Mutating an antibody Fv against a Bacteroidales DUF3791 domain-containing protein

Target sequence: MSRDKYNMLQYTVALVSEFSAHFGISQQQALNYLVRFKGLAHLEEFYNILHTHSFNDSIDALAKVCRNNGGRL

Starting Fv: VH: EVQLQQSGPELVKPGASVKISCKASGYSSTNYLLNWVKQSHGKNLEWIGLILTLTSYPRYNQKFKGKATLTVDKSSRTAYMELLSLTSEDSAVYYCARDDILETWYPVWGAGTTVTVSS VL: DIQMTQTTSSLSASLGDRVTISCRASQDISNDLHWYQQKPDGTVNLLIFYASNLQSGVPSRFSGSGSGTDYSLTISNLEQEDIATYFCQQNRDFPDTFGGGTKLEIK

This is the structural model for those sequences.
């Protein structure tokens, strides 16, 4: 695993955990939600920008992407 | 399975407020989305909003902001909708309906609460 | 807001008939289209979710089809208990919106 992929994976795990805490859902629910409603795809595409922002700002961005793709959170 | 029990019919005066309830029973996850839907004259269905029951995180249809307030009492598994400054246009049947966070259709509906605003 | 249109407000058919109820969205809703049955007593039941999936416990004579903006509910072999009003719903974008309903009567 490349160093860049490792760093993105670690950021993804942390962001899923913070998303889970923000909405009061399990980490599995948060992961499944972010996958289903395109939030995880957005994170992968815009990782270089997202990881420089606060978790709250990144959570807001992911939630908005999910809502634009049928998500309800 | 999950059932939603709604409070009984309400007869209220114009200008007053009313608070109706929706209680979940049965075995299920304690964290779900509870939707509220207005039905006017036995036909038009309008989505009022939803609330995430564990964190009380609400989302409103812009049309109903300022009219409806959604809350949850987690200990009793009871959701509430308060309607403010009632007019005859608020006379309707109000449904609660549950969806899952991952599956966004409404498999479980309450029986409805009739609100009648007398002029 | 996404507008949902059911052009047929009422429909009369005979027992055993096949009926089709149409629903059109004002924009692509990516199969986030669901069908509900409201009985005369006000009871609301989910029939079809995500355009074509039959809810558990719903008779197989109900089926859904369509994609994009155009969707249909089909009831084959119509039965007396199917007297109801049928609503389509989208929840692709907030706010959720419903069609105006199609009232089904049996002659």
């Amino acid at each position: 695993m490349s160093r860049d992929k490792y760093n993105m994976l670690q950021y993804t795990v942390a962001l899923v955990s913070e998303f889970s805490a923000h909405f009061g859902i399990s980490q599995q629910q948060a992961l499944n939600y972010l996958v289903r409603f395109k939030g995880l795809a957005h994170l992968e595409e815009f990782y270089n920008i997202l990881h420089t922002h606060s978790f709250n700002d990144s959570i807001d961005a992911l939630a908005k992407v999910c809502r634009n793709n049928g998500g309800r959170l | 399975e999950v059932q939603l029990q709604q409070s009984g019919p309400e007869l209220v005066k114009p200008g007053a407020s009313v608070k109706i309830s929706c209680k979940a029973s049965g075995y299920s996850s304690t964290n779900y989305l509870l939707n509220w839907v207005k039905q006017s004259h036995g036909k038009n269905l309008e989505w009022i909003g939803l609330i995430l029951t564990l964190t009380s995180y609400p989302r409103y249809n812009q049309k109903f902001k300022g009219k409806a307030t959604l809350t949850v009492d987690k200990s009793s598994r009871t959701a509430y909708m308060e309607l403010l400054s009632l007019t005859s246009e608020d006379s309707a049947v109000y449904y609660c309906a549950r969806d899952d966070i991952l599956e966004t259709w409404y498999p479980v509906w309450g029986a409805g609460t009739t609100v009648t605003v007398s002029s | 807001d996404i507008q949902m249109t059911q052009t047929t407000s009422s429909l009369s058919a005979s027992l055993g008939d096949r009926v089709t109820i149409s629903c059109r969205a004002s924009q692509d809703i990516s199969n986030d289209l669901h069908w509900y049955q409201q009985k005369p007593d006000g009871t609301v039941n989910l029939l079809i979710f995500y355009a074509s999936n039959l809810q558990s416990g719903v008779p197989s004579r109900f089926s859904g089809s369509g994609s994009g903006t155009d969707y249909s509910l089909t009831i084959s072999n119509l039965e007396q208990e199917d007297i109801a009003t049928y609503f389509c719903q989208q929840n692709r974008d907030f706010p959720d919106t419903f069609g105006g309903g199609t009232k089904l009567e049996i002659k």

The site on this DUF3791 protein includes a helix end and loop from Ala21 to Ile25, a helical face bearing Gln29, Asn32, Tyr33 and Arg36, and the stretch from Arg67 to Leu73. Antibody residues are labelled heavy-chain or light-chain and numbered sequentially along each chain. All structures and binding effects here are computed predictions, and none has been measured. Each mutant is made from and compared with the working design, the best one so far.

The first mutant is heavy-chain L54F/E103K. Leu54 in CDR-H2 grazes target Gly24, and Glu103 in CDR-H3 grazes target Arg36. Binding is expected to be about the same, so neither mutation is kept. Phe54 rests against Gly24 and Lys103 finds no stable partner, while heavy-chain Asn31 and Thr55 pick up contacts with target Phe23. These additions apparently count for little, or the mutations offset each other.

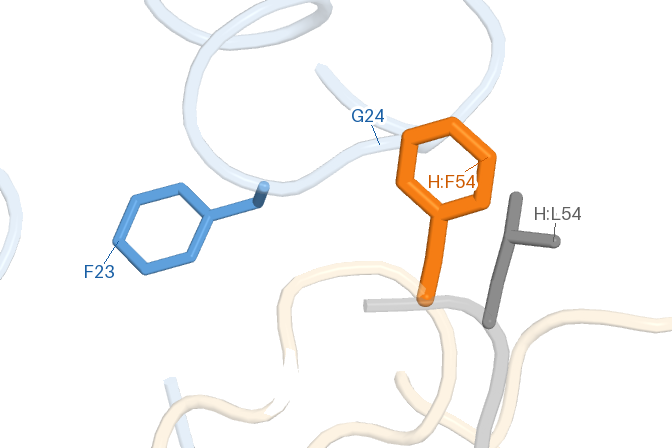
Heavy-chain L54F near target Phe23 and Gly24, with the old side chain gray, the new one orange and target residues blue. Each close-up shows one of several predicted models, with close polar atoms joined by dashes; the text goes by what most predictions agree on, which may be fewer bonds.

Heavy-chain R59D reverses a charge in CDR-H2. Arg59 lies against target Arg67, despite their like charges, and hydrogen-bonds to the backbone of target Leu73. The mutant is expected to be a weaker binder. It has no reliably predicted pose, so contacts cannot explain the loss. An acid might seem a natural partner for Arg67, but aspartate lacks arginine's reach and hydrogen-bond donors.

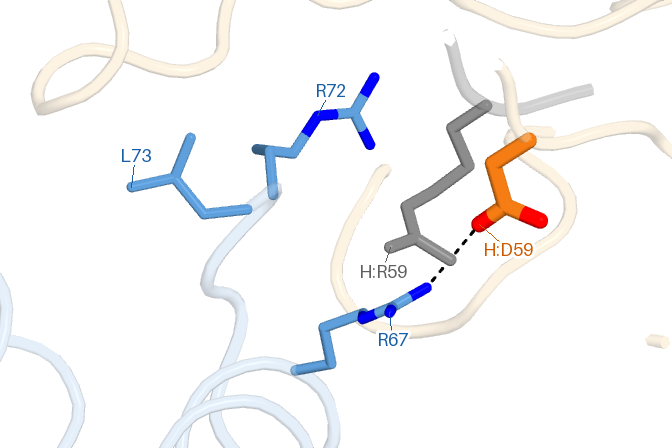
Heavy-chain R59D with target Arg67, Arg72 and Leu73.

Heavy-chain R59W puts a large aromatic ring in place of the same arginine, which touches target Arg67 and Leu73. A much weaker binder is expected. The pose is again uncertain. Tryptophan can stack against arginine, but its rigid ring may be unable to follow the path of a flexible side chain.

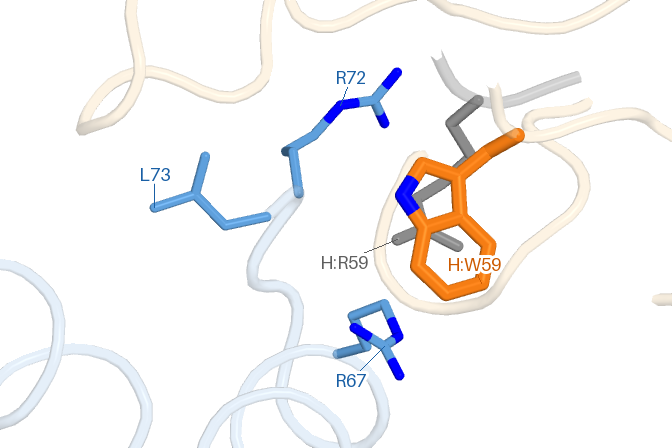
Heavy-chain R59W with target Arg67, Arg72 and Leu73.

Heavy-chain R59Y offers a ring and a hydroxyl where Arg59 meets target Arg67 and the Leu73 backbone. This mutant is expected to bind far more weakly. No dependable pose emerges, though the result suggests that hydrogen-bonding ability alone cannot replace arginine here.

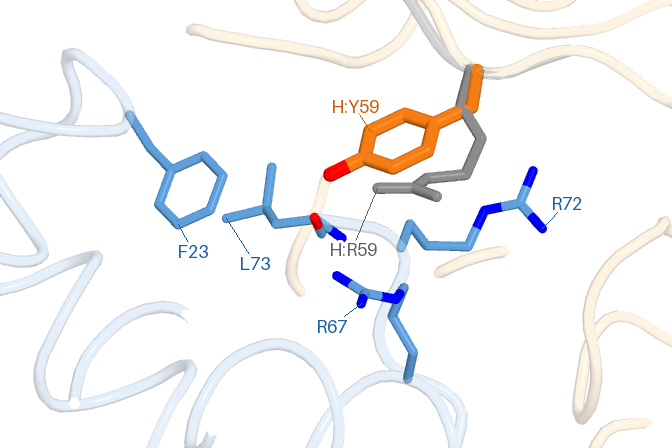
Heavy-chain R59Y laid onto the earlier design's pose, with target Phe23, Arg67, Arg72 and Leu73.

Heavy-chain T55R lengthens a CDR-H2 residue that only brushes target Phe23 and Gly24. The mutant is expected to be a stronger binder and becomes the working design. Arg55 lies against Phe23 and hydrogen-bonds to the backbone of target His22. Carbonyl oxygens left exposed at the end of a helix suit a positively charged donor, and arginine is probably long enough to reach them where threonine is not.

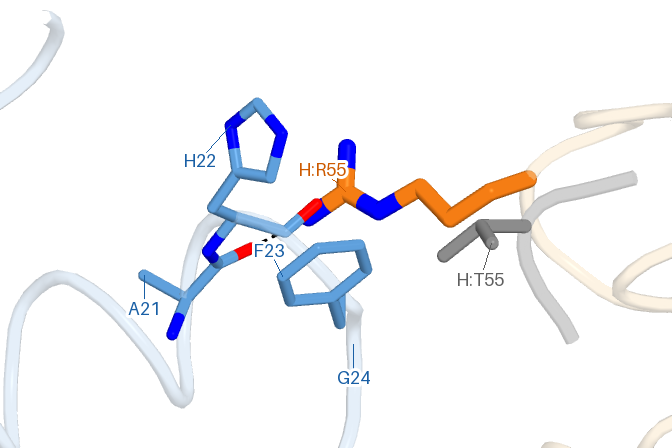
Heavy-chain T55R with target Ala21, His22, Phe23 and Gly24.

Heavy-chain S28I changes a CDR-H1 serine that has no lasting contact with the target. Expected binding is essentially unchanged, and Ser28 stays. Isoleucine makes no stable contact either, so its extra hydrophobic surface presumably has nothing to bury against.

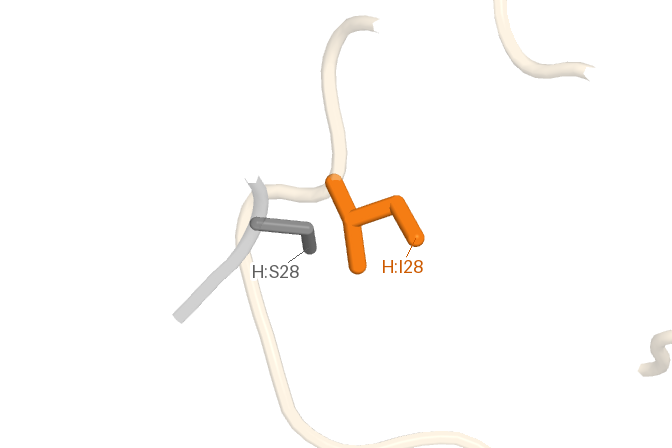
Heavy-chain S28I, with the old binder laid onto the new pose and no target residue close enough to draw.

Heavy-chain L54S shrinks Leu54, which has no persistent target contact in the working design. The result is expected to be a much stronger binder, and it is carried forward. Ser54 hydrogen-bonds to the backbone of target Phe23 and sits against Gly24. Heavy-chain Asn31 also gains a hydrogen bond to target Gln29, and heavy-chain Tyr57 gains one to the His22 backbone. Glycine leaves the target's main chain exposed, and a small polar residue probably lets the loop settle closely against it, which the earlier phenylalanine could not do through hydrogen bonding.

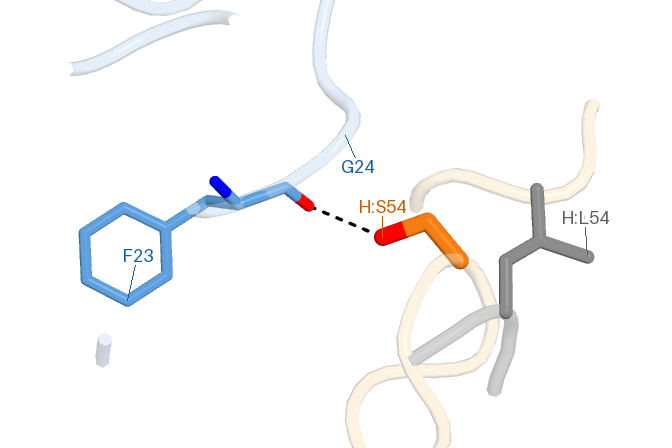
Heavy-chain L54S with target Phe23 and Gly24.

Heavy-chain L52F/R55S alters two CDR-H2 residues. Leu52 nestles against target Phe23 and Leu73, while Arg55 now bonds to the Ala21 and His22 backbone and covers Phe23 and Gly24. The pair is expected to give a much weaker binder and is dropped. The pose is too uncertain to interpret. Serine probably lacks arginine's reach and phenylalanine may crowd the hydrophobic patch, but their effects cannot be separated.

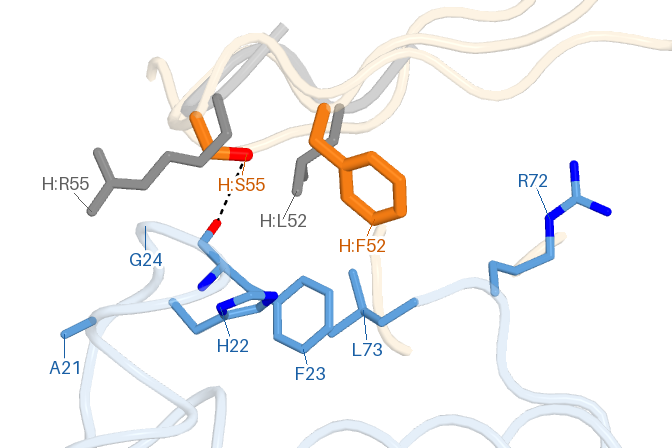
Heavy-chain L52F/R55S with target Ala21 to Gly24, Arg72 and Leu73.

Heavy-chain R59I places a branched hydrophobic residue where Arg59 contacts target Arg67 and bonds to the Leu73 backbone. Far weaker binding is expected. Ile59 only skims target Arg67 and Arg72, and heavy-chain Tyr57 loses its bond to the His22 backbone. With acidic, aromatic and aliphatic replacements all faring poorly, arginine's combination of length, charge and donors seems to outweigh any repulsion from Arg67.

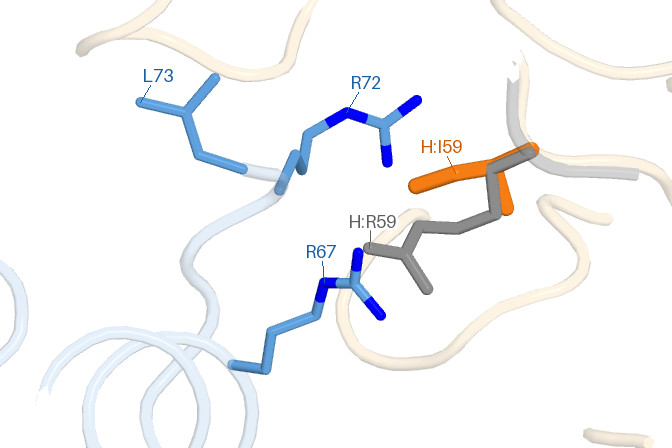
Heavy-chain R59I with target Arg67, Arg72 and Leu73.

In heavy-chain N31S/I101F, the outgoing Asn31 touches target Ile25 and hydrogen-bonds to Gln29, while Ile101 in CDR-H3 contacts target Tyr33 and Leu73. This mutant is expected to be a stronger binder, and both mutations enter the working design. Ser31 bonds to the backbone of target Gly24, and Phe101 spans Ile25, Gln29 and Leu73. The ring may fill this largely hydrophobic patch better, with serine leaving it room, but neither mutation can be credited alone.

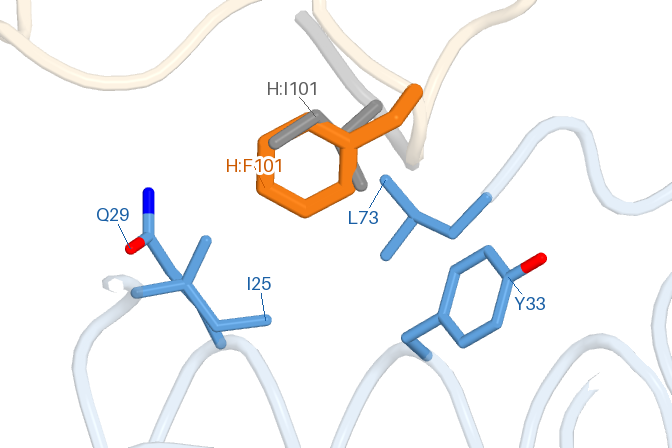
Heavy-chain I101F with target Ile25, Gln29, Tyr33 and Leu73.

The next mutant combines heavy-chain L50T with light-chain F94I. Leu50 now makes only glancing contact with target Arg72, while Phe94 in CDR-L3 lies against it. The combination is expected to be a weaker binder and is set aside. The new residues touch Arg72 much as the old ones did, and the light-chain Asn91 backbone gains a bond to it. However, Arg72 loses its salt bridge to heavy-chain Asp99 and its hydrogen bond to heavy-chain Asn35. Smaller pocket walls may let it slip away from these partners.

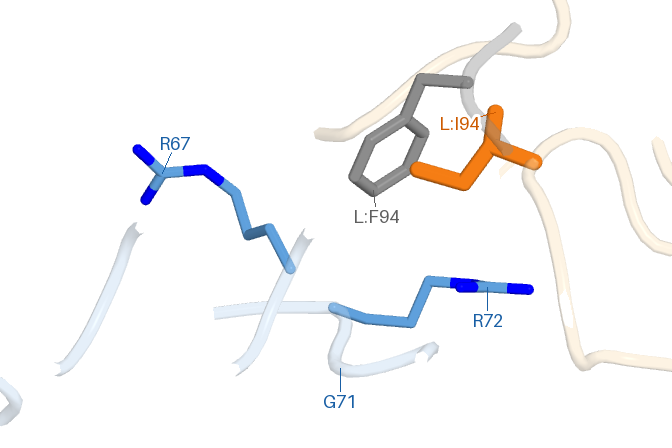
Light-chain F94I with target Arg67, Gly71 and Arg72.

Heavy-chain L102D/E103Q moves the acid along CDR-H3. Leu102 rests on target Asn32 and Tyr33 and bonds through its backbone to Arg36, which Glu103 scarcely reaches. A weaker binder is expected, so the working design stands. Asp102 keeps the backbone bond and the Tyr33 contact but loses Asn32 and forms no salt bridge with Arg36. Gln103 has no stable contact. Lost hydrophobic cover is a plausible cause, although either mutation could contribute.

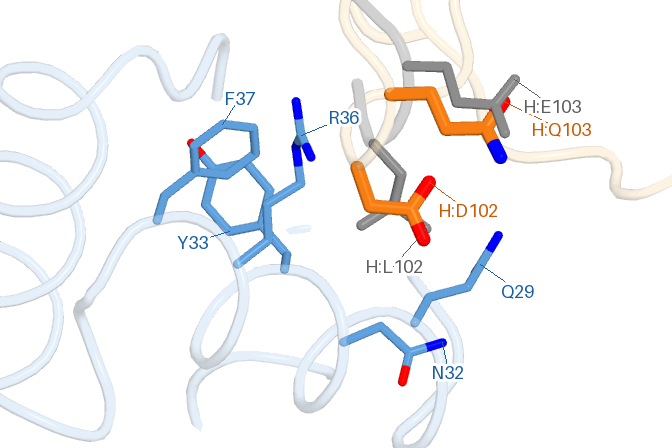
Heavy-chain L102D/E103Q with target Gln29, Asn32, Tyr33, Arg36 and Phe37.

Heavy-chain S54Y/D99Q replaces the serine that bonds to the target Phe23 backbone and touches Gly24, along with the aspartate salt-bridged to target Arg72. The mutant is expected to be a far weaker binder. Tyr54 spreads over target His22, Phe23 and Gly24 without serine's hydrogen bond, and Gln99 offers Arg72 only a neutral hydrogen bond. Heavy-chain Asn35 loses its bond to Arg72, and heavy-chain Arg55 its bond to Ala21. The added packing apparently cannot repay these polar losses, whichever mutation matters more.

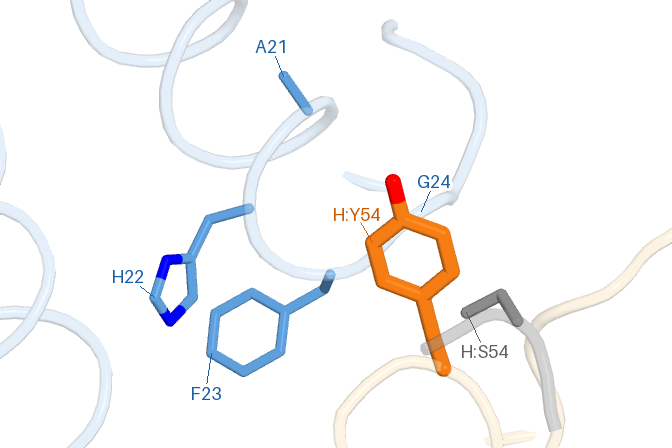
Heavy-chain S54Y with target Ala21, His22, Phe23 and Gly24.

Heavy-chain F101Q substitutes a polar side chain for the ring that contacts target Ile25, Gln29 and Leu73. It is expected to be a weaker binder, and Phe101 stays. Gln101 makes no lasting contact. Heavy-chain Ser31 picks up Ile25 and Gln29, but heavy-chain Leu33 and Asn35 lose their hold on target Arg72. Since isoleucine and phenylalanine both engage this patch, position 101 appears to need hydrophobic bulk.

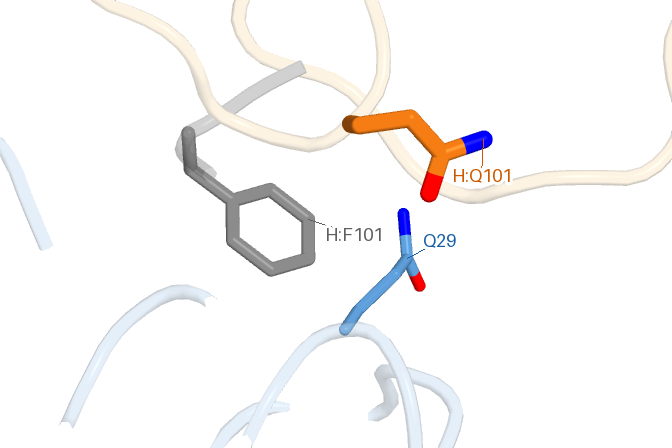
Heavy-chain F101Q near target Gln29, with the old binder laid onto the new pose.

Heavy-chain S29H/D99W changes Ser29, which lightly touches target Gln29, and Asp99, which lies against target Arg72 and pairs with its charge. Here a much weaker binder is expected. His29 has no stable contact. Trp99 touches Arg72 but cannot form the salt bridge, and heavy-chain Asn35 and Thr104 lose their contacts with that arginine. Both mutants lacking Asp99 fare badly, which points to a need for its charge, although each carries a second mutation.

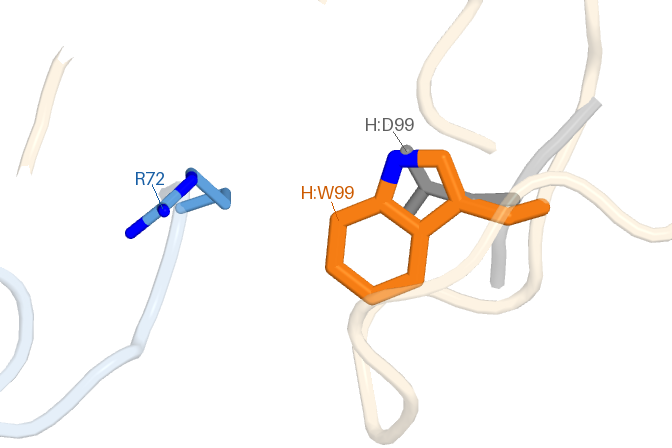
Heavy-chain D99W with target Arg72.

Heavy-chain Y57F removes the hydroxyl from a tyrosine that bonds to the target His22 backbone and lies against His22 and Phe23. The mutant is expected to be an equally good binder, and Tyr57 is retained. Phe57 keeps the ring contacts without the hydrogen bond, suggesting that this bond adds little.

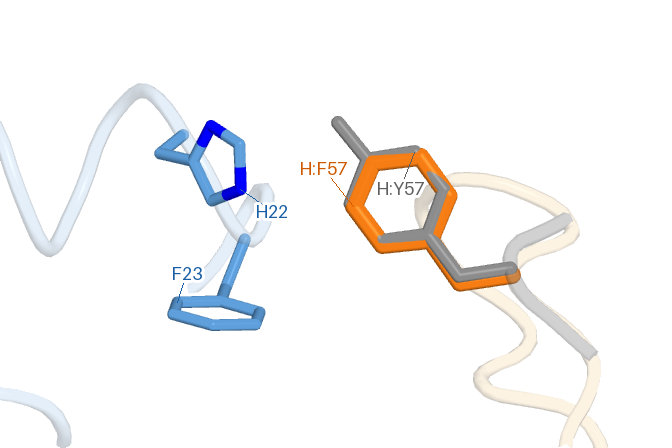
Heavy-chain Y57F with target His22 and Phe23.

Heavy-chain L102W is paired with light-chain D96R. Leu102 contacts target Asn32 and Tyr33 and bonds through its backbone to Arg36, while Asp96 forms a salt bridge with target Arg72. This mutant is expected to be a much weaker binder and is not kept. Its pose cannot be placed reliably. Turning an acidic partner of Arg72 into another arginine is a likely cause, but the bulk of tryptophan may also hurt.

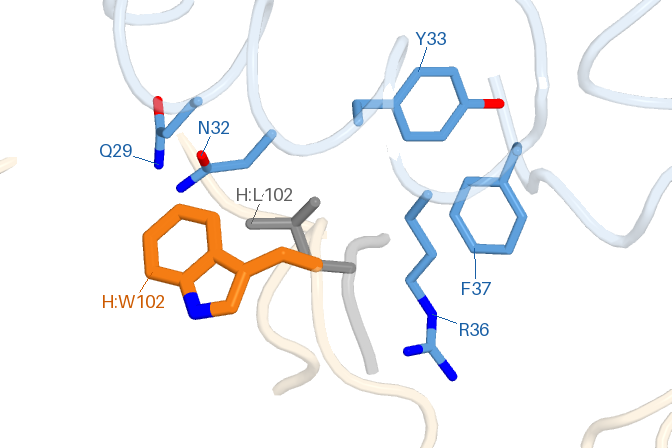
Heavy-chain L102W with target Gln29, Asn32, Tyr33, Arg36 and Phe37.

The best design overall carries heavy-chain N31S/L54S/T55R/I101F and the original light chain. It is expected to be a much stronger binder than the starting Fv, and its interface is predicted with confidence.

Final Fv: VH: EVQLQQSGPELVKPGASVKISCKASGYSSTSYLLNWVKQSHGKNLEWIGLILTSRSYPRYNQKFKGKATLTVDKSSRTAYMELLSLTSEDSAVYYCARDDFLETWYPVWGAGTTVTVSS VL: DIQMTQTTSSLSASLGDRVTISCRASQDISNDLHWYQQKPDGTVNLLIFYASNLQSGVPSRFSGSGSGTDYSLTISNLEQEDIATYFCQQNRDFPDTFGGGTKLEIK

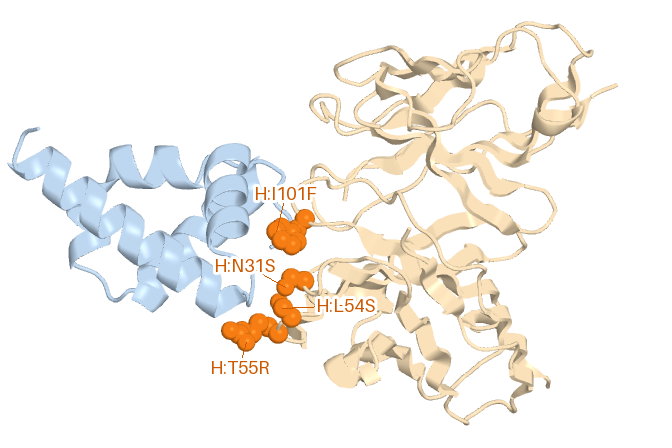
The final complex, with the target pale blue, the binder pale orange and side chains that differ from the start shown as orange spheres.

For this target, the predictions favor an acidic pocket around Arg72. Heavy-chain Asp99 and light-chain Asp96 supply the charge, heavy-chain Asn35 adds a hydrogen bond, and heavy-chain Leu33 and Thr104 and light-chain Phe94 form the walls. Beside the pocket, light-chain Arg92 holds target Asn69.

Along target Ala21 to Gly24, the predictions favor donors matched to their distance from the backbone: small serines at heavy-chain 54 and possibly 31, and a long arginine at 55. Hydrophobic side chains suit the remaining patches, with an aromatic ring at heavy-chain 57 against target His22 and Phe23, leucine at 52 against Phe23 and Leu73, phenylalanine at 101 against Ile25 and Leu73, and leucine at 102 against Asn32 and Tyr33. Heavy-chain 59 is best left as arginine, although its contacts in the final model, where it simply lies near target Arg67, do not explain why.

The predictions argue against removing the acids or trimming the walls around Arg72, returning to bulky residues at heavy-chain 54, and making 101 or 102 polar, though several of these warnings rest on paired mutations. Changes at positions with little or no target contact offer little unless the new side chain gains a well-matched partner.